# Nanobody mutations at the surface of an Escherichia albertii invasin domain 3-containing protein

The target is an invasin domain 3-containing protein from Escherichia albertii, and the sequence used may represent a single domain. The binder is a nanobody (VHH), numbered sequentially along its chain rather than by an antibody scheme.

Target sequence: MSLNSAITLDRTEYAAGELITVTVTLRDAQGNAVPDGAALLSGSSVTVEGADGPSGSWTGTDGTYTATWRAKTAGDDYHATLKL

Starting nanobody: EVQLLESGGGLVQPGGSLRLSCAASGRTDSIGIIGWFRQAPGKGREFVATIHWSGDNTYYGDSVKGRFTISRDNSKNTAYLQMNSLRAEDTAVYYCAAPDGLISLTRRPGAYDYWGQGTQVTVSS

Predicted structure:
Amino acid sequence: MSLNSAITLDRTEYAAGELITVTVTLRDAQGNAVPDGAALLSGSSVTVEGADGPSGSWTGTDGTYTATWRAKTAGDDYHATLKL
Amino acid sequence: EVQLLESGGGLVQPGGSLRLSCAASGRTDSIGIIGWFRQAPGKGREFVATIHWSGDNTYYGDSVKGRFTISRDNSKNTAYLQMNSLRAEDTAVYYCAAPDGLISLTRRPGAYDYWGQGTQVTVSS
Repeated sequence: MSLNSAITLDRTEYAAGELITVTVTLRDAQGNAVPDGAALLSGSSVTVEGADGPSGSWTGTDGTYTATWRAKTAGDDYHATLKL
Repeated sequence: EVQLLESGGGLVQPGGSLRLSCAASGRTDSIGIIGWFRQAPGKGREFVATIHWSGDNTYYGDSVKGRFTISRDNSKNTAYLQMNSLRAEDTAVYYCAAPDGLISLTRRPGAYDYWGQGTQVTVSS
């Protein structure tokens, strides 16, 4: 995991029950995409406090991967955390 | 193992501008975002702005949107807060903060693990 990696959400606010799309960009120290990142993320701990999920597998290629959570309540203070 | 140091605070008239700096040192290779918060006397910490260290994604508090701009210079391990059109209600101690690990942009102070000592901004005629 390097400074070039990032984790983002698709919106800043969600209604109750709305899907939250989490995007992870995985880069190595040289800025290259981490191969097989969906498998790596499936074996890691990505959490969104206050949301249920992930609702399926991580998908993506070339260092950019997504999965979805579902917001339990309406809010504008969701965030995602990645621990590998 | 990460130290944050704010600078650039001071006394300014309403309508004026200030630029704050947040210099990061120590183990900075694991920081994903930098946030700015402020605290007026007798109040809790209010979210101001946050930015991805690796990109240009930003998020602003409603009270500062359009007036403040957060930026960073990774070659100096420094984040900046450009504060324009300052008002009396912007008077506060301003803190920069960073989480321990990879996290998406957030306004929640509890998501940030490392905090600077703060720099005072006073807007008064």

The site spans two stretches of target strand, A6 to L9 and A80 to L82, and loop residues including L3, S5, E49 and D76 to H79. Nothing here is measured in a laboratory: the structures and the effects of the mutations are all computed.

In the starting model, binder CDR3 residues L102 and S104 form backbone hydrogen bonds with target L82 and A80, respectively. Binder I103, T106 and A111 surround target H79, while binder R107 and R108 meet the acidic loops. Each variant is made from, and compared with, the best design so far, called the working design. All mutations are in the binder.

## N57I, S104T and A111Y

Together, N57I, S104T and A111Y are predicted to destabilize the complex greatly. T104 keeps the serine's hydrogen bonds to target A80 and adds packing with L9 and A80. Y111 gains a hydrogen bond to target E49, while I57 finds no steady partner. Binder L102 loses target M1, but the contacts hardly explain so large a drop.

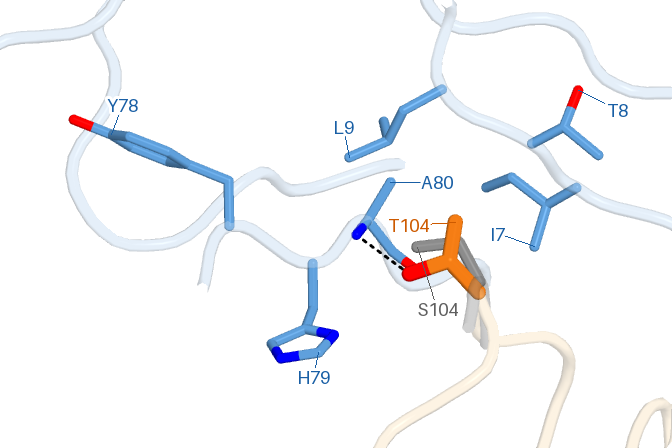
S104T beside target I7, T8, L9 and A80, with the old side chain gray, the new one orange and target residues blue. Throughout, dashed lines are the polar contacts of just the one model drawn; some don't hold up in repeat predictions, and the text doesn't count them.

## I31Q, L102Y and S104Y

With I31Q, L102Y and S104Y, computed binding goes down sharply. No reliable binding geometry emerges. I31 only grazed target L3, so a likelier cause is the pair of bulky rings placed where CDR3 meets the target's backbone.

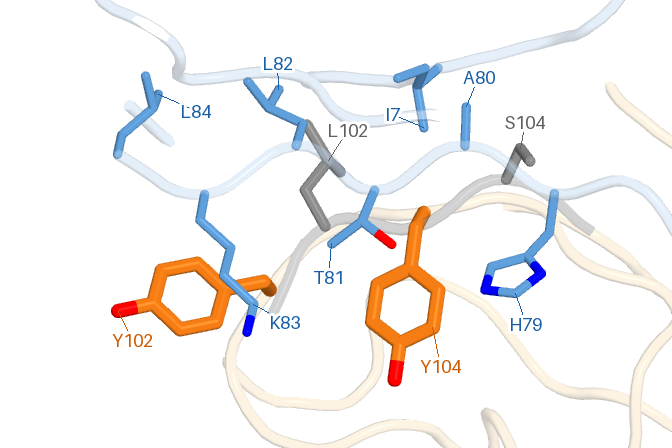
L102Y and S104Y near target I7 and H79 to L84.

## L102N and S104Q

The L102N and S104Q variant ranks far lower. The model cannot place it with confidence. Asparagine removes a hydrophobic side chain from target I7 and L82, and glutamine may be too long for the serine's place; either could be responsible.

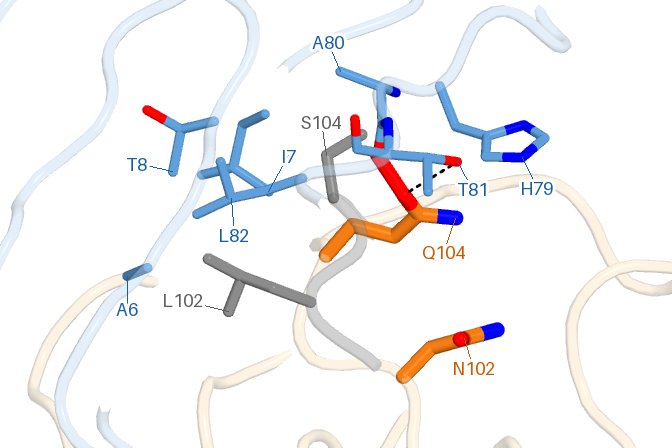
S104Q and L102N with target A6 to T8 and H79 to L82.

## S54E, I103R and R107T

Predicted affinity decreases steeply with S54E, I103R and R107T. The binder's placement becomes uncertain. The mutations remove the salt bridge to target D76 and put charges where the binder touched target N4 and H79, and their effects cannot be separated.

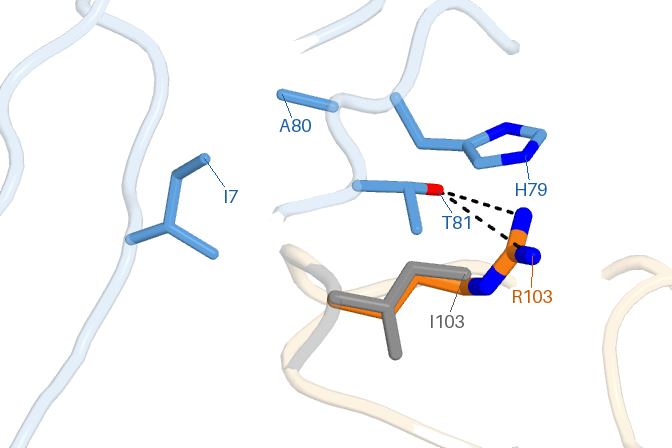
I103R near target I7, H79, A80 and T81.

## I31M, L102W and T106P

The combination of I31M, L102W and T106P is disfavored by the calculation. W102 keeps the backbone bond to target L82 and reaches L3 and L84, but gives up M1, A6 and I7. M31 makes no lasting contact. Both P106 and binder A111 lose target H79, suggesting that proline distorts the loop.

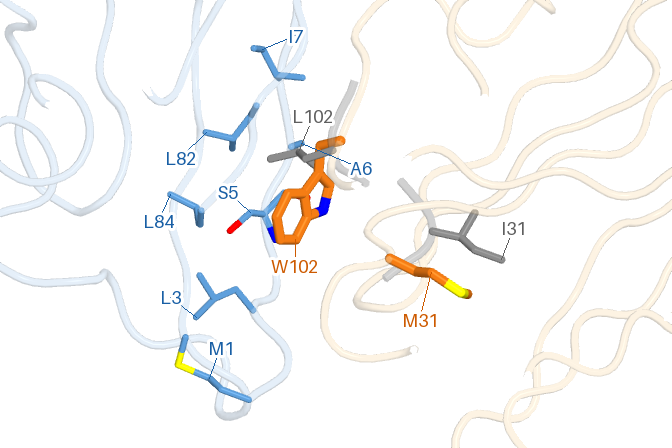
L102W and I31M with target L3, S5, A6, I7, L82 and L84.

## S104E, R107E and A111L

Computed binding falls a long way with S104E, R107E and A111L. No trustworthy arrangement is found. E107 turns the attraction to target D76 into a probable repulsion, while E104 and L111 add bulk beside the target's strands and H79.

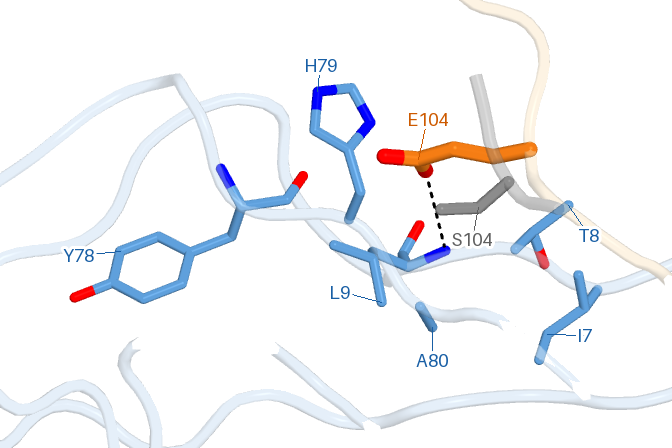
S104E among target I7 to L9 and Y78 to A80.

## Y59M, S104D and A111Y

Y59M, S104D and A111Y are predicted to destabilize the complex. D104 loses both hydrogen bonds to target A80, and the binder's links to target D76 through positions 59 and 107 disappear. New hydrogen bonds from Y111 to target E49 and from binder T106 to target H79 apparently do not compensate.

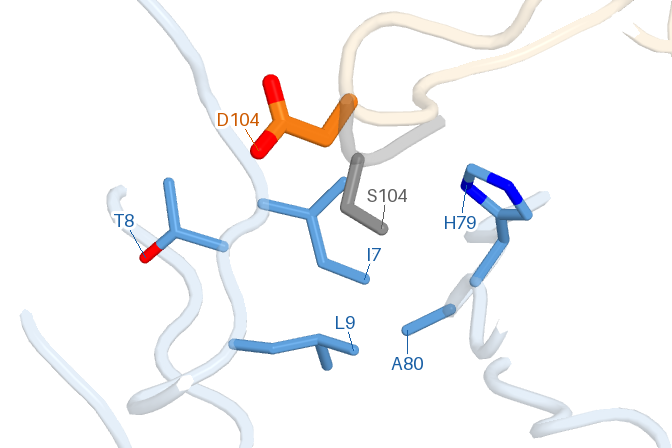
S104D beside target I7, T8, H79 and A80.

## S54D and S104T

The calculation strongly disfavors S54D with S104T. D54 loses the serine's contact with target N4. T104 retains the bonds to target A80 and reaches L9, but binder L102 slips off target I7. The extra methyl group may shift the loop, and a new salt bridge from binder D113 to target K83 does not rescue the variant.

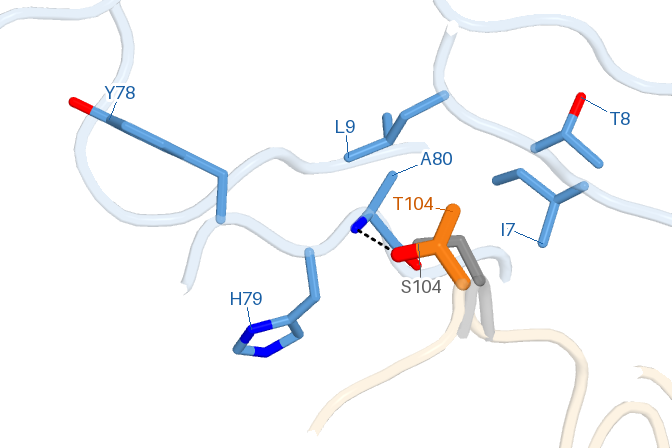
S104T with target I7 to L9 and Y78 to A80.

## S30D, S54T and S104T

A variant carrying S30D, S54T and S104T ranks lower. D30 brushes target M1 and S2, T54 trades target N4 for L3, and T104 again adds packing. These contacts offer no clear explanation, although every threonine variant at 104 has lost ground. The starting sequence remains the working design.

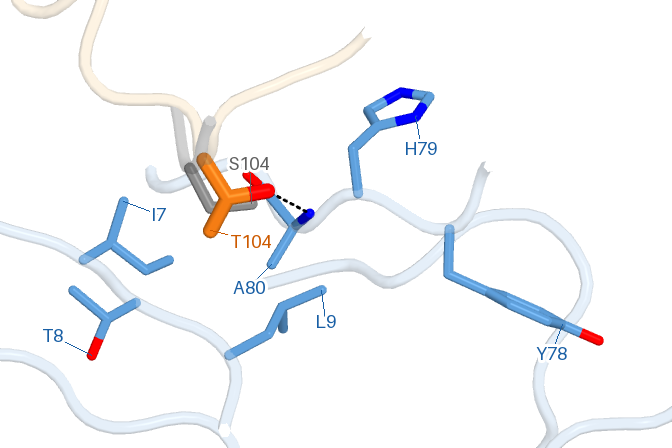
S104T near target I7, T8, L9, H79 and A80.

## S54Y, L102I and R107K

Predicted affinity increases with S54Y, L102I and R107K. Y54 still touches target N4. I102 loses target M1 but keeps S5, A6, I7 and L82, including the backbone bond. Its branched side chain may suit this strand-like pairing. K107 preserves the salt bridge to target D76 and adds packing with D76 and D77. All three mutations enter the working design, with none isolated as the cause.

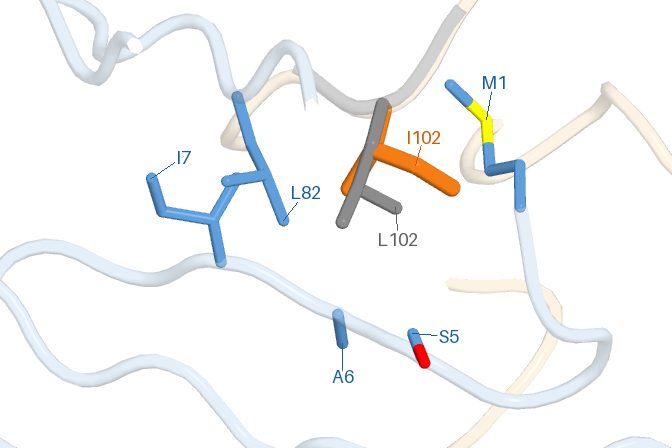
L102I with target M1, S5, A6, I7 and L82.

## H52Y and P99S

H52Y and P99S together are predicted to stabilize the complex. In CDR2, Y52 keeps the histidine's packing on target T8, and its longer side chain adds a hydrogen bond to the backbone of target I7. Binder Y54 lets go of target N4. Position 99 has no steady target contact before or after, so any contribution is probably indirect. Both mutations are kept.

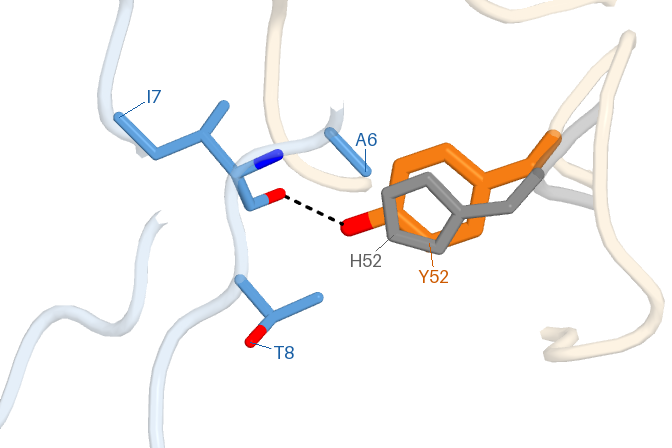
H52Y beside target A6, I7 and T8.

## K107R and P109R

Computed binding goes down with K107R and P109R. The restored arginine contacts target D76 and D77 as lysine does, and neither residue at 109 engages the target. The contacts leave the result unexplained, though losing proline might loosen CDR3.

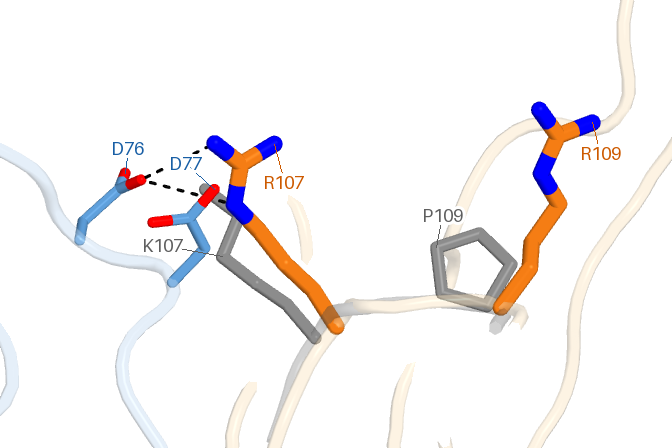
K107R and P109R with target D76 and D77.

## Y52L, Y59D and R108H

The Y52L, Y59D and R108H variant ranks much lower. The binder shifts, and L52 meets target N4 instead of I7 and T8. D59 loses target T12 and D76, and H108 loses the salt bridge to target E49. Binder I102 also leaves target A6 and I7, suggesting that the disruption spreads across the interface.

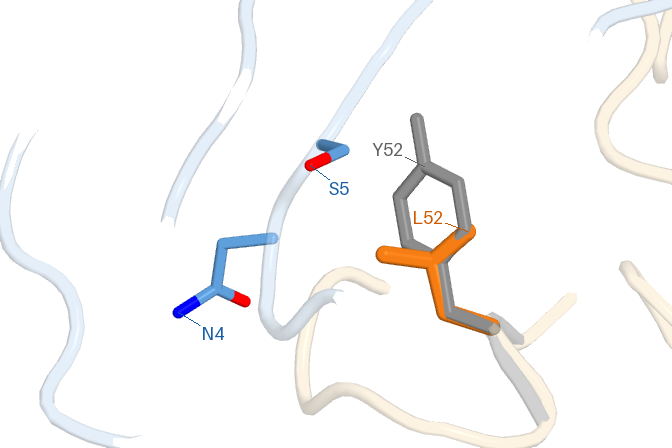
Y52L near target N4 and S5, with the old binder laid onto the new pose.

## S30F, Y54L and T106N

Predicted affinity decreases markedly with S30F, Y54L and T106N. F30 packs against target L3, L54 remains peripheral, and N106 adds a hydrogen bond to target H79. Binder I103 loses its hold on that histidine, which may matter, but the contacts do not account well for the size of the loss.

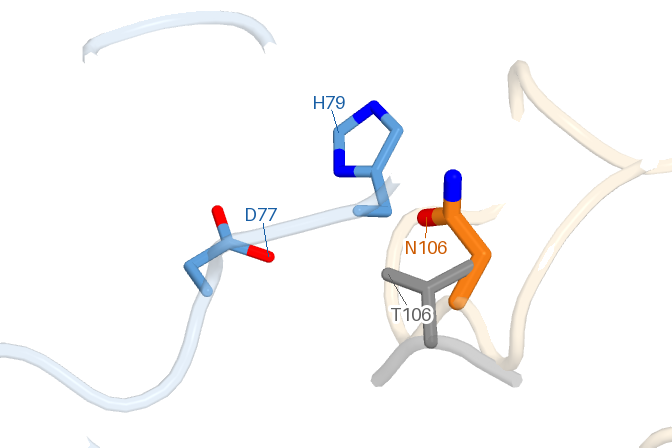
T106N beside target D77 and H79.

## S104D, T106S and R108A

S104D, T106S and R108A are strongly disfavored by the calculation. Aspartate again forfeits the hydrogen bonds to target A80, S106 scarcely reaches target H79, and A108 cannot form the salt bridge to target E49. Binder Y52 also detaches from target I7 and T8, so several likely anchors go at once.

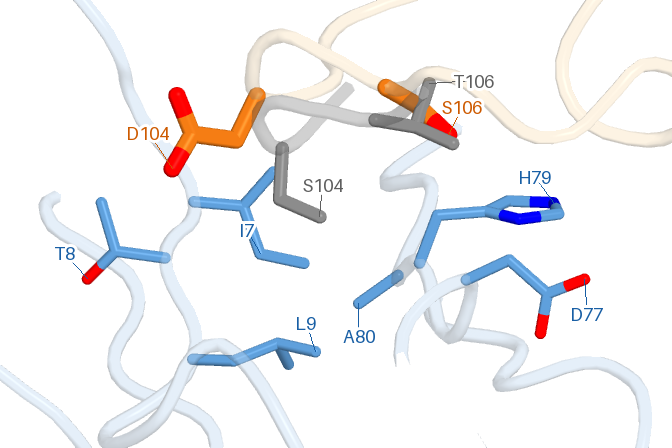
S104D and T106S with target I7, T8, D77, H79 and A80.

## D29Y, Y52F and I102N

With D29Y, Y52F and I102N, the complex is predicted to be far less stable. Y29 has no steady contact. F52 still rests on target T8 but lacks the hydroxyl that bonds to I7. N102 keeps target L82 and hydrogen bonds to S5, yet abandons A6 and I7, consistent with a preference for nonpolar packing here.

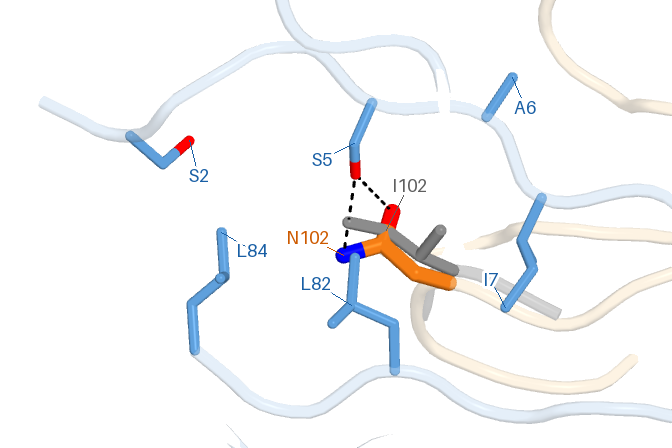
I102N among target S5, A6, I7 and L82.

## Y54N, Y59G and T106A

Computed binding goes up with Y54N, Y59G and T106A. N54, like the tyrosine, only skims target L3, and a methyl group at 106 suffices to touch target H79. G59 gives up target T12 and the hydrogen bond to the D76 backbone, which binder K107 now bonds to instead. Removing the ring may let the binder settle differently, although binder D62 now lies near the like-charged target D76. The three mutations are carried forward together.

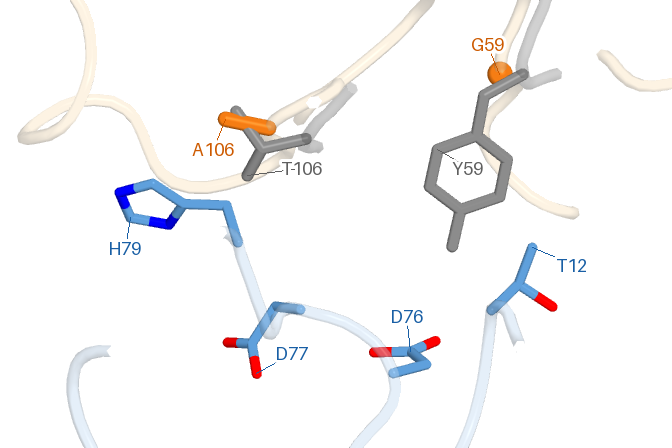
T106A and Y59G with target T12, D76, D77 and H79.

## What the predictions favor

The best design carries H52Y, S54N, Y59G, P99S, L102I, T106A and R107K. It ranks far higher than the start, and its interface is predicted with confidence.

Final nanobody: EVQLLESGGGLVQPGGSLRLSCAASGRTDSIGIIGWFRQAPGKGREFVATIYWNGDNTGYGDSVKGRFTISRDNSKNTAYLQMNSLRAEDTAVYYCAASDGIISLAKRPGAYDYWGQGTQVTVSS

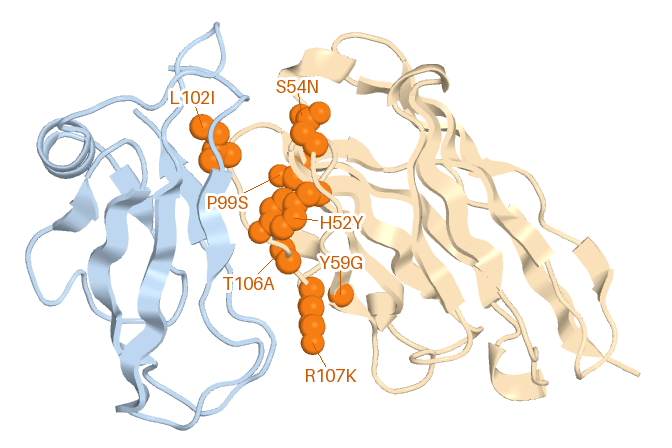
The whole final complex, with the target pale blue, the binder pale orange and side chains that differ from the start as orange spheres.

Because mutations come in groups, preferences at single positions are inferences. The predictions favor a CDR3 whose backbone pairs with target A80 and L82. Binder position 102 suits an aliphatic residue, isoleucine in the best design, covering target S5 to I7 and L82. Position 104 suits serine: every variant replacing it ranks lower, even with threonine.

Around target H79, the favored arrangement is nonpolar, with I103 and small alanines at binder positions 106 and 111. Positive side chains, K107 and R108, complement target D76, D77 and E49. In CDR2, Y52 supplies a ring for target T8 and a hydroxyl for the I7 backbone, while positions 54 and 59 need no close contact.

The calculations argue against aromatic or polar residues at 102, anything larger than serine at 104, and loss of positive charge at 107 or 108. Extra contacts alone are a poor guide, since several variants gain them while predicted affinity decreases.